Engineer: The target is a PqqD family protein from Rhodospirillum rubrum, possibly just one domain of it, and the binder is a nanobody.

Target sequence: MERRPDHSKDFAFMITLASRIAIRPGLMAREIDDEMVMMDIESGQYFTLDGVGTEVWRLLGQPIQVSTLGDRLMELYEGDRTAIDADLLRFLESLLEKRLIEIRP

Starting design: QVQLVESGGGLVQPRGSLRLSCAASGFTFSDYWMSWYRQAPGKEREMVSTIFSSGSSTNYSDSVKGRFTISRDNAKNTVYLHMNSLKPEDTAVYYCNAGDAPPRPWGQGTQVTVSS

Predicted starting complex, target first:
Amino acid sequence: MERRPDHSKDFAFMITLASRIAIRPGLMAREIDDEMVMMDIESGQYFTLDGVGTEVWRLLGQPIQVSTLGDRLMELYEGDRTAIDADLLRFLESLLEKRLIEIRP
Amino acid sequence: QVQLVESGGGLVQPRGSLRLSCAASGFTFSDYWMSWYRQAPGKEREMVSTIFSSGSSTNYSDSVKGRFTISRDNAKNTVYLHMNSLKPEDTAVYYCNAGDAPPRPWGQGTQVTVSS
Repeated sequence: MERRPDHSKDFAFMITLASRIAIRPGLMAREIDDEMVMMDIESGQYFTLDGVGTEVWRLLGQPIQVSTLGDRLMELYEGDRTAIDADLLRFLESLLEKRLIEIRP
Repeated sequence: QVQLVESGGGLVQPRGSLRLSCAASGFTFSDYWMSWYRQAPGKEREMVSTIFSSGSSTNYSDSVKGRFTISRDNAKNTVYLHMNSLKPEDTAVYYCNAGDAPPRPWGQGTQVTVSS
């Protein structure tokens, strides 16, 4: 059984495949054309996603483990699971840095 | 600073072929999945194809599956779209972008016109 990393000690990666993540409360989102448009209700700041990013956001409709997100992406995309996981983790780190998502216990 | 420059479009007859290129600069290209989009006049921009950073994982919209092939060269910071068996319905301006939030600033695109 793979040990779940302690995120407070993993300086290089805040998010792992074992992490459970969710959309941060206080965002509004709607799909316009082939893009997802999100707004932070308090600040009024806008964010957009497209393509694969929009698909990932749709899957975050409920809190979800990152490895499960990877499973879902493998259903949509052909190729190497390791490559998909690597890109997914990097993308989620970007969303976390912009405070669009949060890590749940 | 960040730039995406699409090229390779043109006028082509039905069932013809084209290769589009997208040269990227100003960000670490090899860290991002890349996507092609297209927009016909009066229509919404739509995703055509996506390729993950390693080049080993791809996806295609149903309208282009089997006809278009996406590829990338991380050493050249370039993503390609090989388009075969072109149809008038493929007529559009084609754009590329990287998977981030927000996406990188859009380029001017490259016009593909398939004669009827």

Where do they meet?

Analyst: The site includes hydrophobic helix residues such as V52, I84 and F91, charged ones such as D87, R90 and K98, and loop residues from Y77 to D80. Nanobody numbering is sequential along the chain. All structures and effects of edits here are inferred from computer prediction, not measured.

Engineer: Binder W33, in CDR1, rests against target V52, G53, D87 and F91. Is complex formation favoured or disfavoured by W to F at position 33?

Analyst: Strongly disfavoured, in the prediction. No reliable pose emerges. The smaller ring probably cannot span the patch that tryptophan covers.

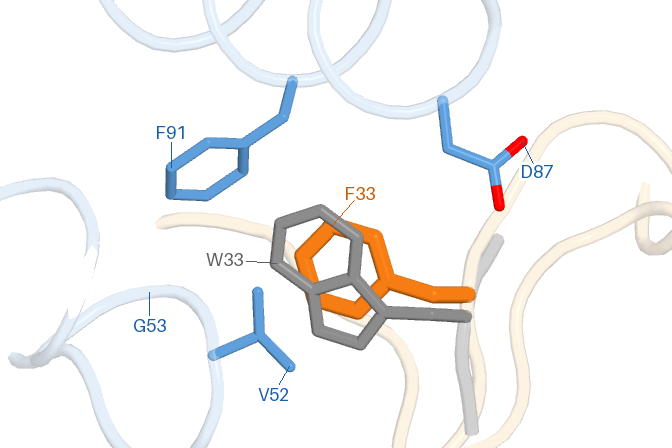
W to F at position 33 near target V52, G53, D87 and F91, with the old side chain gray, the new one orange and target residues blue. These views use one predicted model apiece and draw its polar contacts as dashes; the text goes by what most predictions agree on, which may be fewer bonds.

Engineer: Binder Y32, also in CDR1, has no consistent contact. Does Y to W at position 32 leave binding unchanged?

Analyst: No, predicted binding goes up, and this design becomes the parent. W32 lies against target R90 and F91, probably because the larger ring reaches further. Binder P103 also gains target F47, while binder A101 loses its backbone hydrogen bond to target K98.

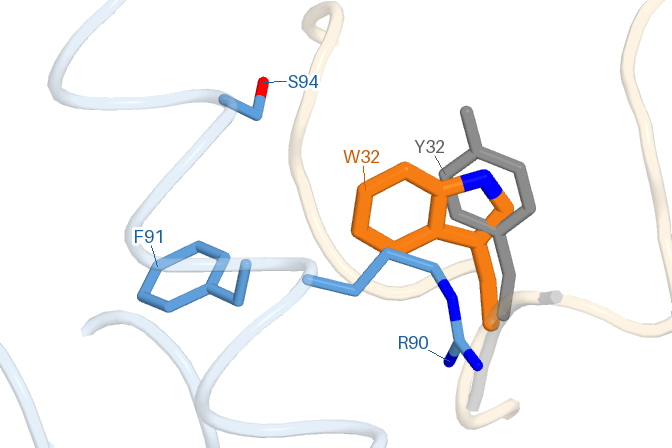
Y to W at position 32, with target R90, F91 and S94.

Engineer: In CDR2, binder S53 hydrogen-bonds to target D87 through both backbone and side chain. Is it true that S to I at position 53 would leave binding unaffected?

Analyst: No, predicted binding would drop sharply, with no dependable pose. Isoleucine has no hydroxyl to offer the carboxylate, and its branched bulk may crowd the backbone bond too.

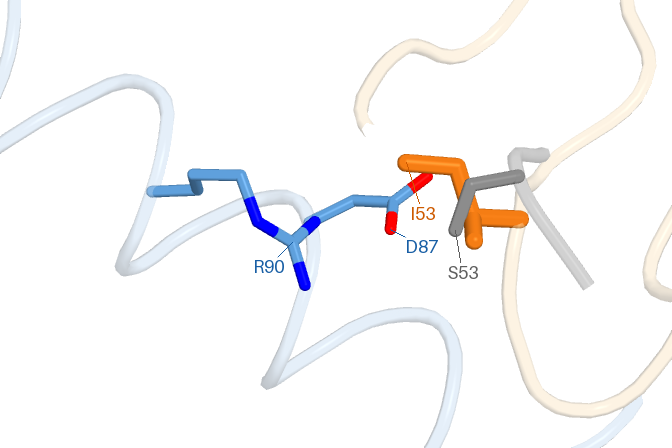
S to I at position 53, laid onto the parent's pose, with target D87 and R90.

Engineer: Binder N59, in CDR2, touches target Y77 and hydrogen-bonds to the backbone of L76. What's the effect of N to M at position 59?

Analyst: Negative, as modelled. Methionine keeps the Y77 contact but cannot supply the hydrogen bond, which may explain the decline. Binder P103 also loses target F47.

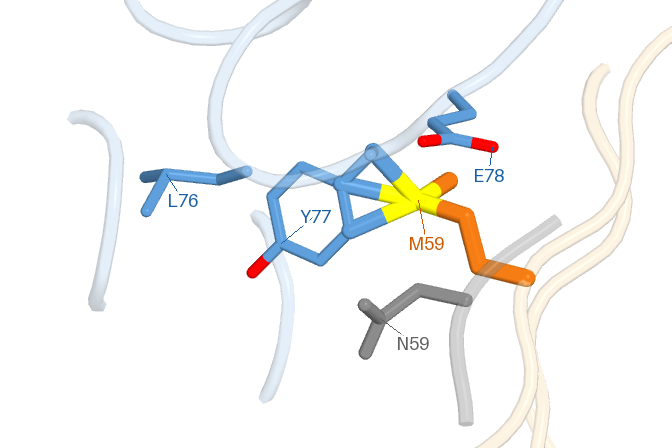
N to M at position 59, with target L76, Y77 and E78.

Engineer: Binder S57, in CDR2, hydrogen-bonds to the backbone of target D80 and touches I84. How does S to A at position 57 change affinity?

Analyst: It is predicted to raise it greatly, so this is the new parent. A57 nestles against target G79 and I84, and binder S56 gains a backbone-to-backbone hydrogen bond with D80. A plain methyl group likely suits I84 and lets the two loops settle together.

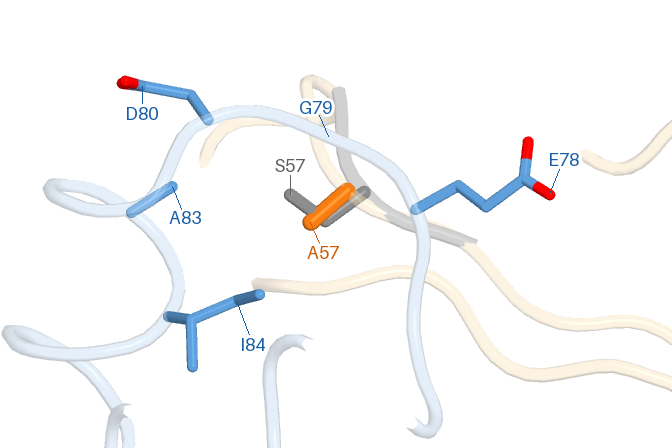
S to A at position 57, with target E78, G79, D80, A83 and I84.

Engineer: Binder G99, in CDR3, only grazes target D50. Suppose G to F at position 99 were present. Would this become a poorer binder?

Analyst: Yes, a much poorer one is predicted, and its placement becomes uncertain. There may be no room for a ring, or the loop may need glycine's flexibility.

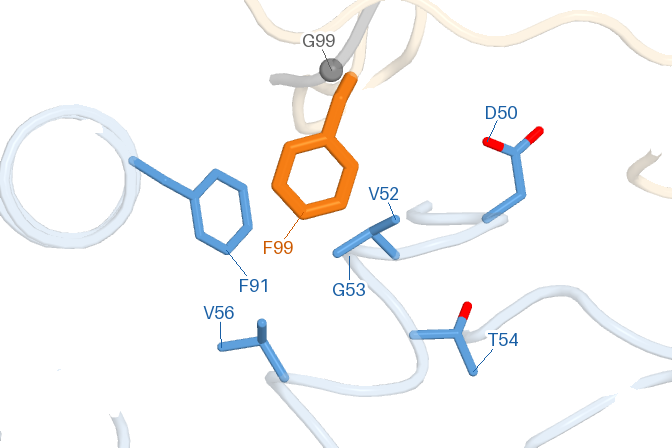
G to F at position 99, with target D50, V52, G53, T54, V56 and F91.

Engineer: Binder D100, in CDR3, hydrogen-bonds to target S94 and forms a salt bridge with K98. Is complex formation favoured or disfavoured by D to R at position 100?

Analyst: Disfavoured, by the prediction. Arginine holds no lasting contact. The charge reversal removes the salt bridge and probably brings repulsion from the lysine.

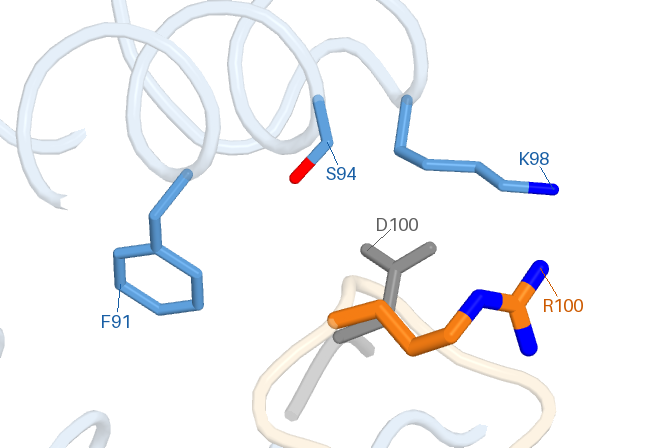
D to R at position 100, with target F91, S94 and K98.

Engineer: In this parent, binder W33 hydrogen-bonds to target D50 and covers V52, D87 and F91. Does W to K at position 33 leave binding unchanged?

Analyst: No, computed binding falls steeply, and no convincing pose remains. Despite the nearby aspartates, a thin charged chain seems a poor substitute for a broad ring over V52 and F91.

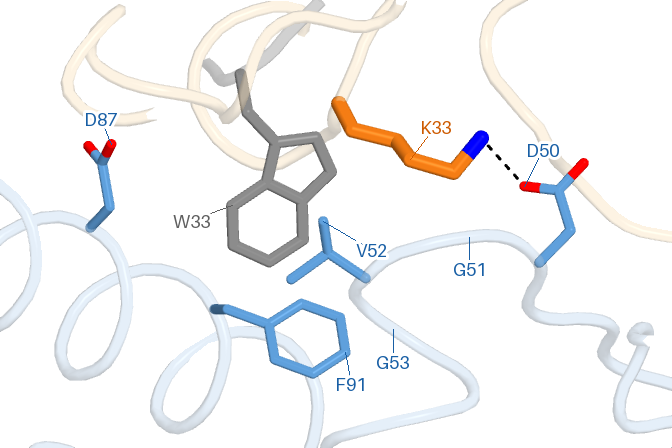
W to K at position 33, with target D50, G51, V52, G53, D87 and F91.

Engineer: Binder W32 leans on target R90 and F91. Is it true that W to L at position 32 would leave binding unaffected?

Analyst: No, it is expected to drop. Leucine loses both contacts and merely brushes target D87. Other contacts shift, including loss of the bond between binder S56 and target D80. Since tyrosine also lacks a firm hold here, tryptophan's large flat face seems to matter.

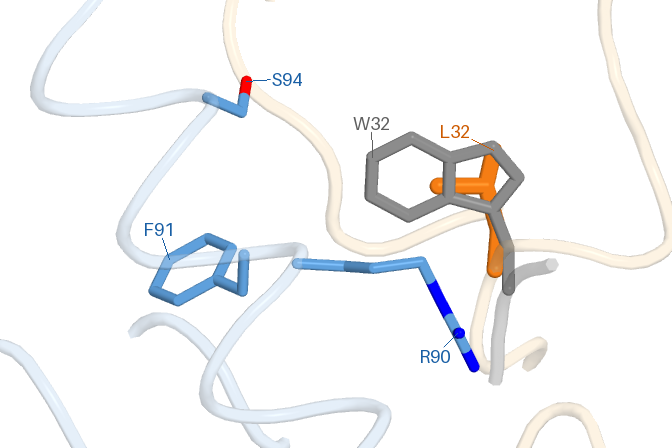
W to L at position 32, with target R90, F91 and S94.

Engineer: Binder P102, in CDR3, has only a glancing contact with target T48. What's the effect of P to Y at position 102?

Analyst: Neutral, as predicted, so proline stays. Tyrosine reaches target F47 and K98, but the added contact brings no clear benefit, and the contacts don't say why.

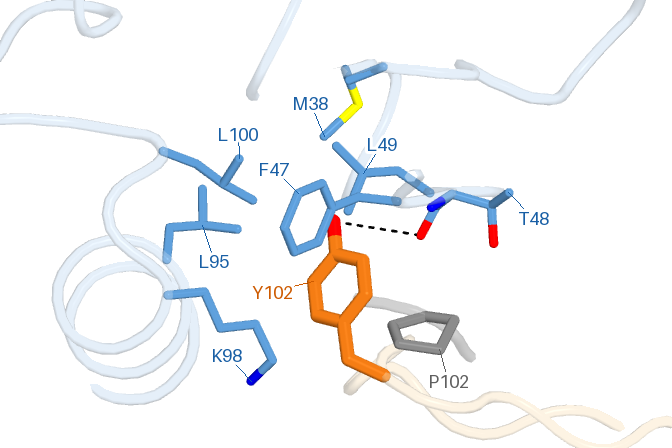
P to Y at position 102, with target M38, F47, T48, L49, L95, K98 and L100.

Engineer: Binder D31, in CDR1, sits against target R90 and hydrogen-bonds to it through its own backbone. How does D to N at position 31 change affinity?

Analyst: It probably leaves the modelled affinity unchanged, and the parent stands. Asparagine keeps both interactions, which suggests that neither needs the negative charge.

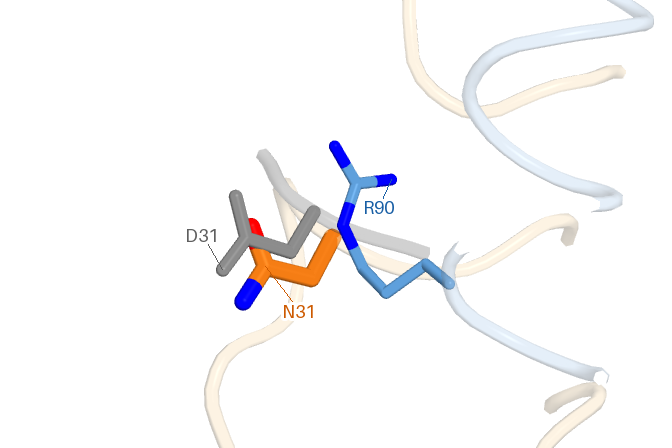
D to N at position 31, with target R90.

Engineer: Binder F52, in CDR2, lies against target Y77, I84 and D87. Suppose F to Y at position 52 were present. Would this become a poorer binder?

Analyst: Yes, far poorer in the prediction. Tyrosine keeps those contacts and adds target V52, while the hydrogen bond to target D50 passes from binder W33 to binder Y37. That hardly explains so large a loss. Possibly the hydroxyl is costly to bury in this mostly hydrophobic spot.

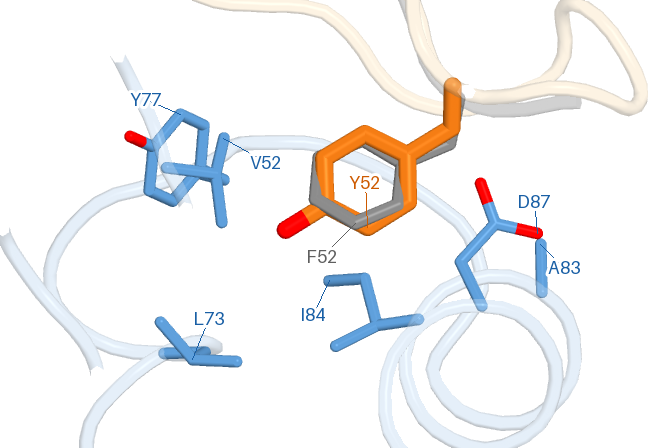
F to Y at position 52, with target V52, L73, Y77, A83, I84 and D87.

Engineer: Binder D31 still has its packing and backbone bond with target R90. Is complex formation favoured or disfavoured by D to E at position 31?

Analyst: Neither; predicted formation is essentially unaffected, and aspartate stays. Glutamate makes the same contacts, as asparagine does, so a modest change in length or charge appears tolerated.

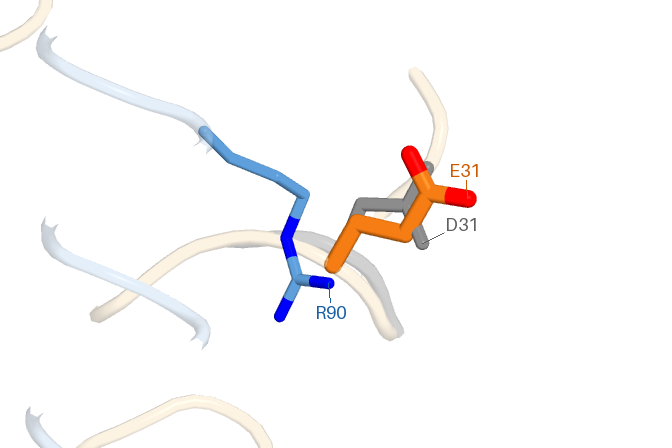
D to E at position 31, with target R90.

Engineer: Binder G99 just skims target D50. Does G to T at position 99 leave binding unchanged?

Analyst: No, predicted binding goes far down, with no trustworthy pose. Even a modest side chain fares as badly as phenylalanine, pointing to very tight space or a backbone shape that needs glycine.

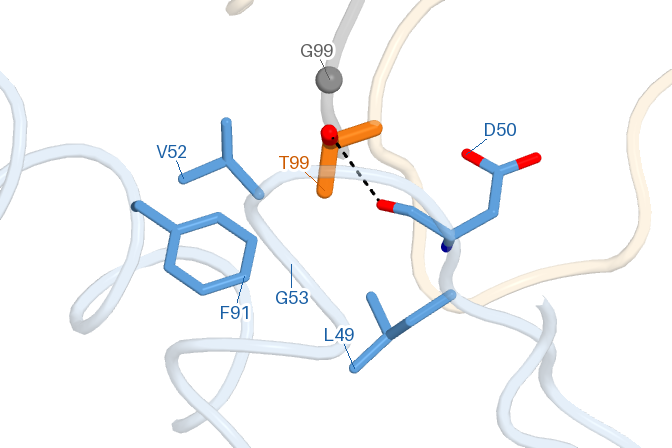
G to T at position 99, with target L49, D50, V52, G53 and F91.

Engineer: Binder S35, at the end of CDR1, makes faint contact with target V52. Is it true that S to M at position 35 would leave binding unaffected?

Analyst: Yes, essentially unaffected in the prediction, so serine is kept. Methionine meets target G51 and binder F52 gains target V52, but binder W33 loses its bond to D50. These changes may cancel.

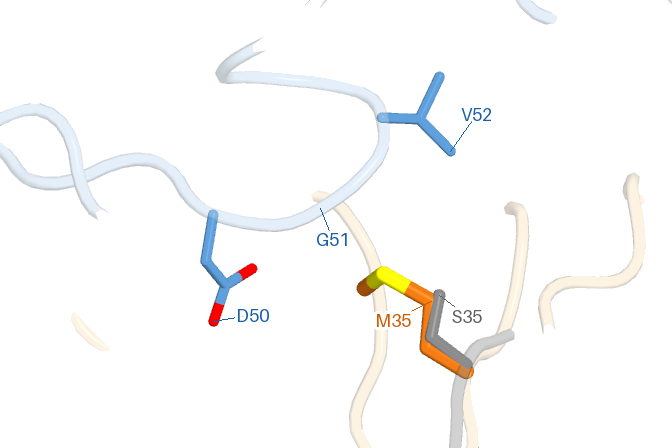
S to M at position 35, with target D50, G51 and V52.

Engineer: Binder S56, in CDR2, shares a backbone-to-backbone hydrogen bond with target D80. What's the effect of S to G at position 56?

Analyst: Positive, as computed, and this design becomes the parent. The bond persists, and binder D31 gains a salt bridge with target R90. Binder A57 loses target G79, and binder N59 loses its bond to L76, so that bond is evidently dispensable here. Glycine may ease the turn, though the contacts don't settle the cause.

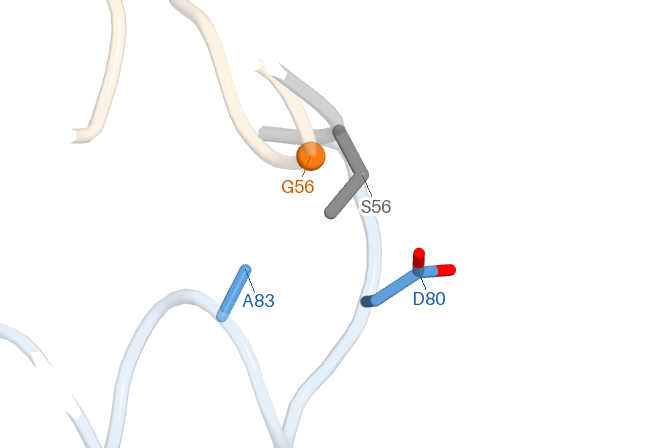
S to G at position 56, with target D80 and A83.

Engineer: Binder W33 now covers target V52, G53, D87 and F91. How does W to R at position 33 change affinity?

Analyst: It is predicted to lower it greatly. Arginine forms salt bridges with target D50 and D87 and still touches V52, but loses G53 and F91. Binder W32 also loses F91, and binder D31 and Y37 each lose a hydrogen bond. As with phenylalanine and lysine, the likely problem is the loss of tryptophan's broad surface.

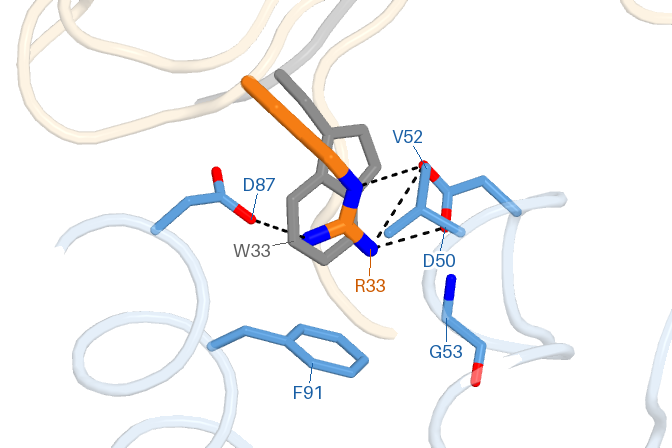
W to R at position 33, with target D50, V52, G53, D87 and F91.

Engineer: Binder F52 sits among target V52, Y77, I84 and D87. Suppose F to I at position 52 were present. Would this become a poorer binder?

Analyst: Yes, a far poorer one is expected, with no credible pose. Given the tyrosine result, the spot seems to need a flat ring without a polar tip, rather than just any hydrophobic group.

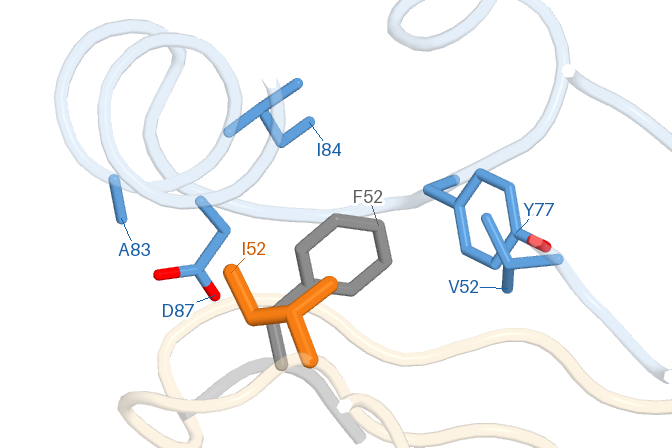
F to I at position 52, with target V52, Y77, A83, I84 and D87.

Engineer: Which design is best overall?

Analyst: The one carrying Y to W at position 32, S to G at position 56 and S to A at position 57. Its interface is confidently modelled, and it is predicted to bind far better than the start.

Final design: QVQLVESGGGLVQPRGSLRLSCAASGFTFSDWWMSWYRQAPGKEREMVSTIFSSGGATNYSDSVKGRFTISRDNAKNTVYLHMNSLKPEDTAVYYCNAGDAPPRPWGQGTQVTVSS

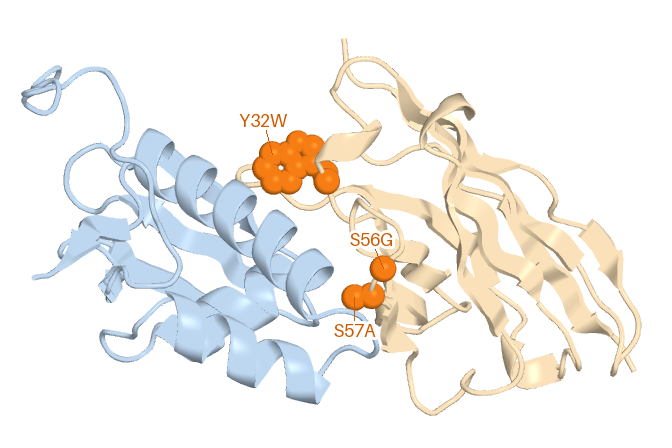
The whole final complex, with the target pale blue, the binder pale orange and side chains that differ from the start as orange spheres.

Engineer: What does this target want from a binder?

Analyst: The predictions favour an aromatic core: binder W33 over target V52 and F91, W32 against R90 and F91, and F52 against Y77 and I84. Around it, they favour binder S53 bonding to target D87, an acidic D100 facing K98, and glycine at 99. Small residues, G56 and A57, suit the target surface around D80 and I84, and asparagine is preferred to methionine at 59. Binder positions 31, 35 and 102 tolerate the edits tried without gaining.

They disfavour smaller side chains at 32, a smaller ring or positive charge at 33, a hydroxyl or branched chain at 52, hydrophobic bulk at 53, added bulk at 99 and charge reversal at 100. New contacts, even salt bridges, are not predicted to make up for disturbing the aromatic core.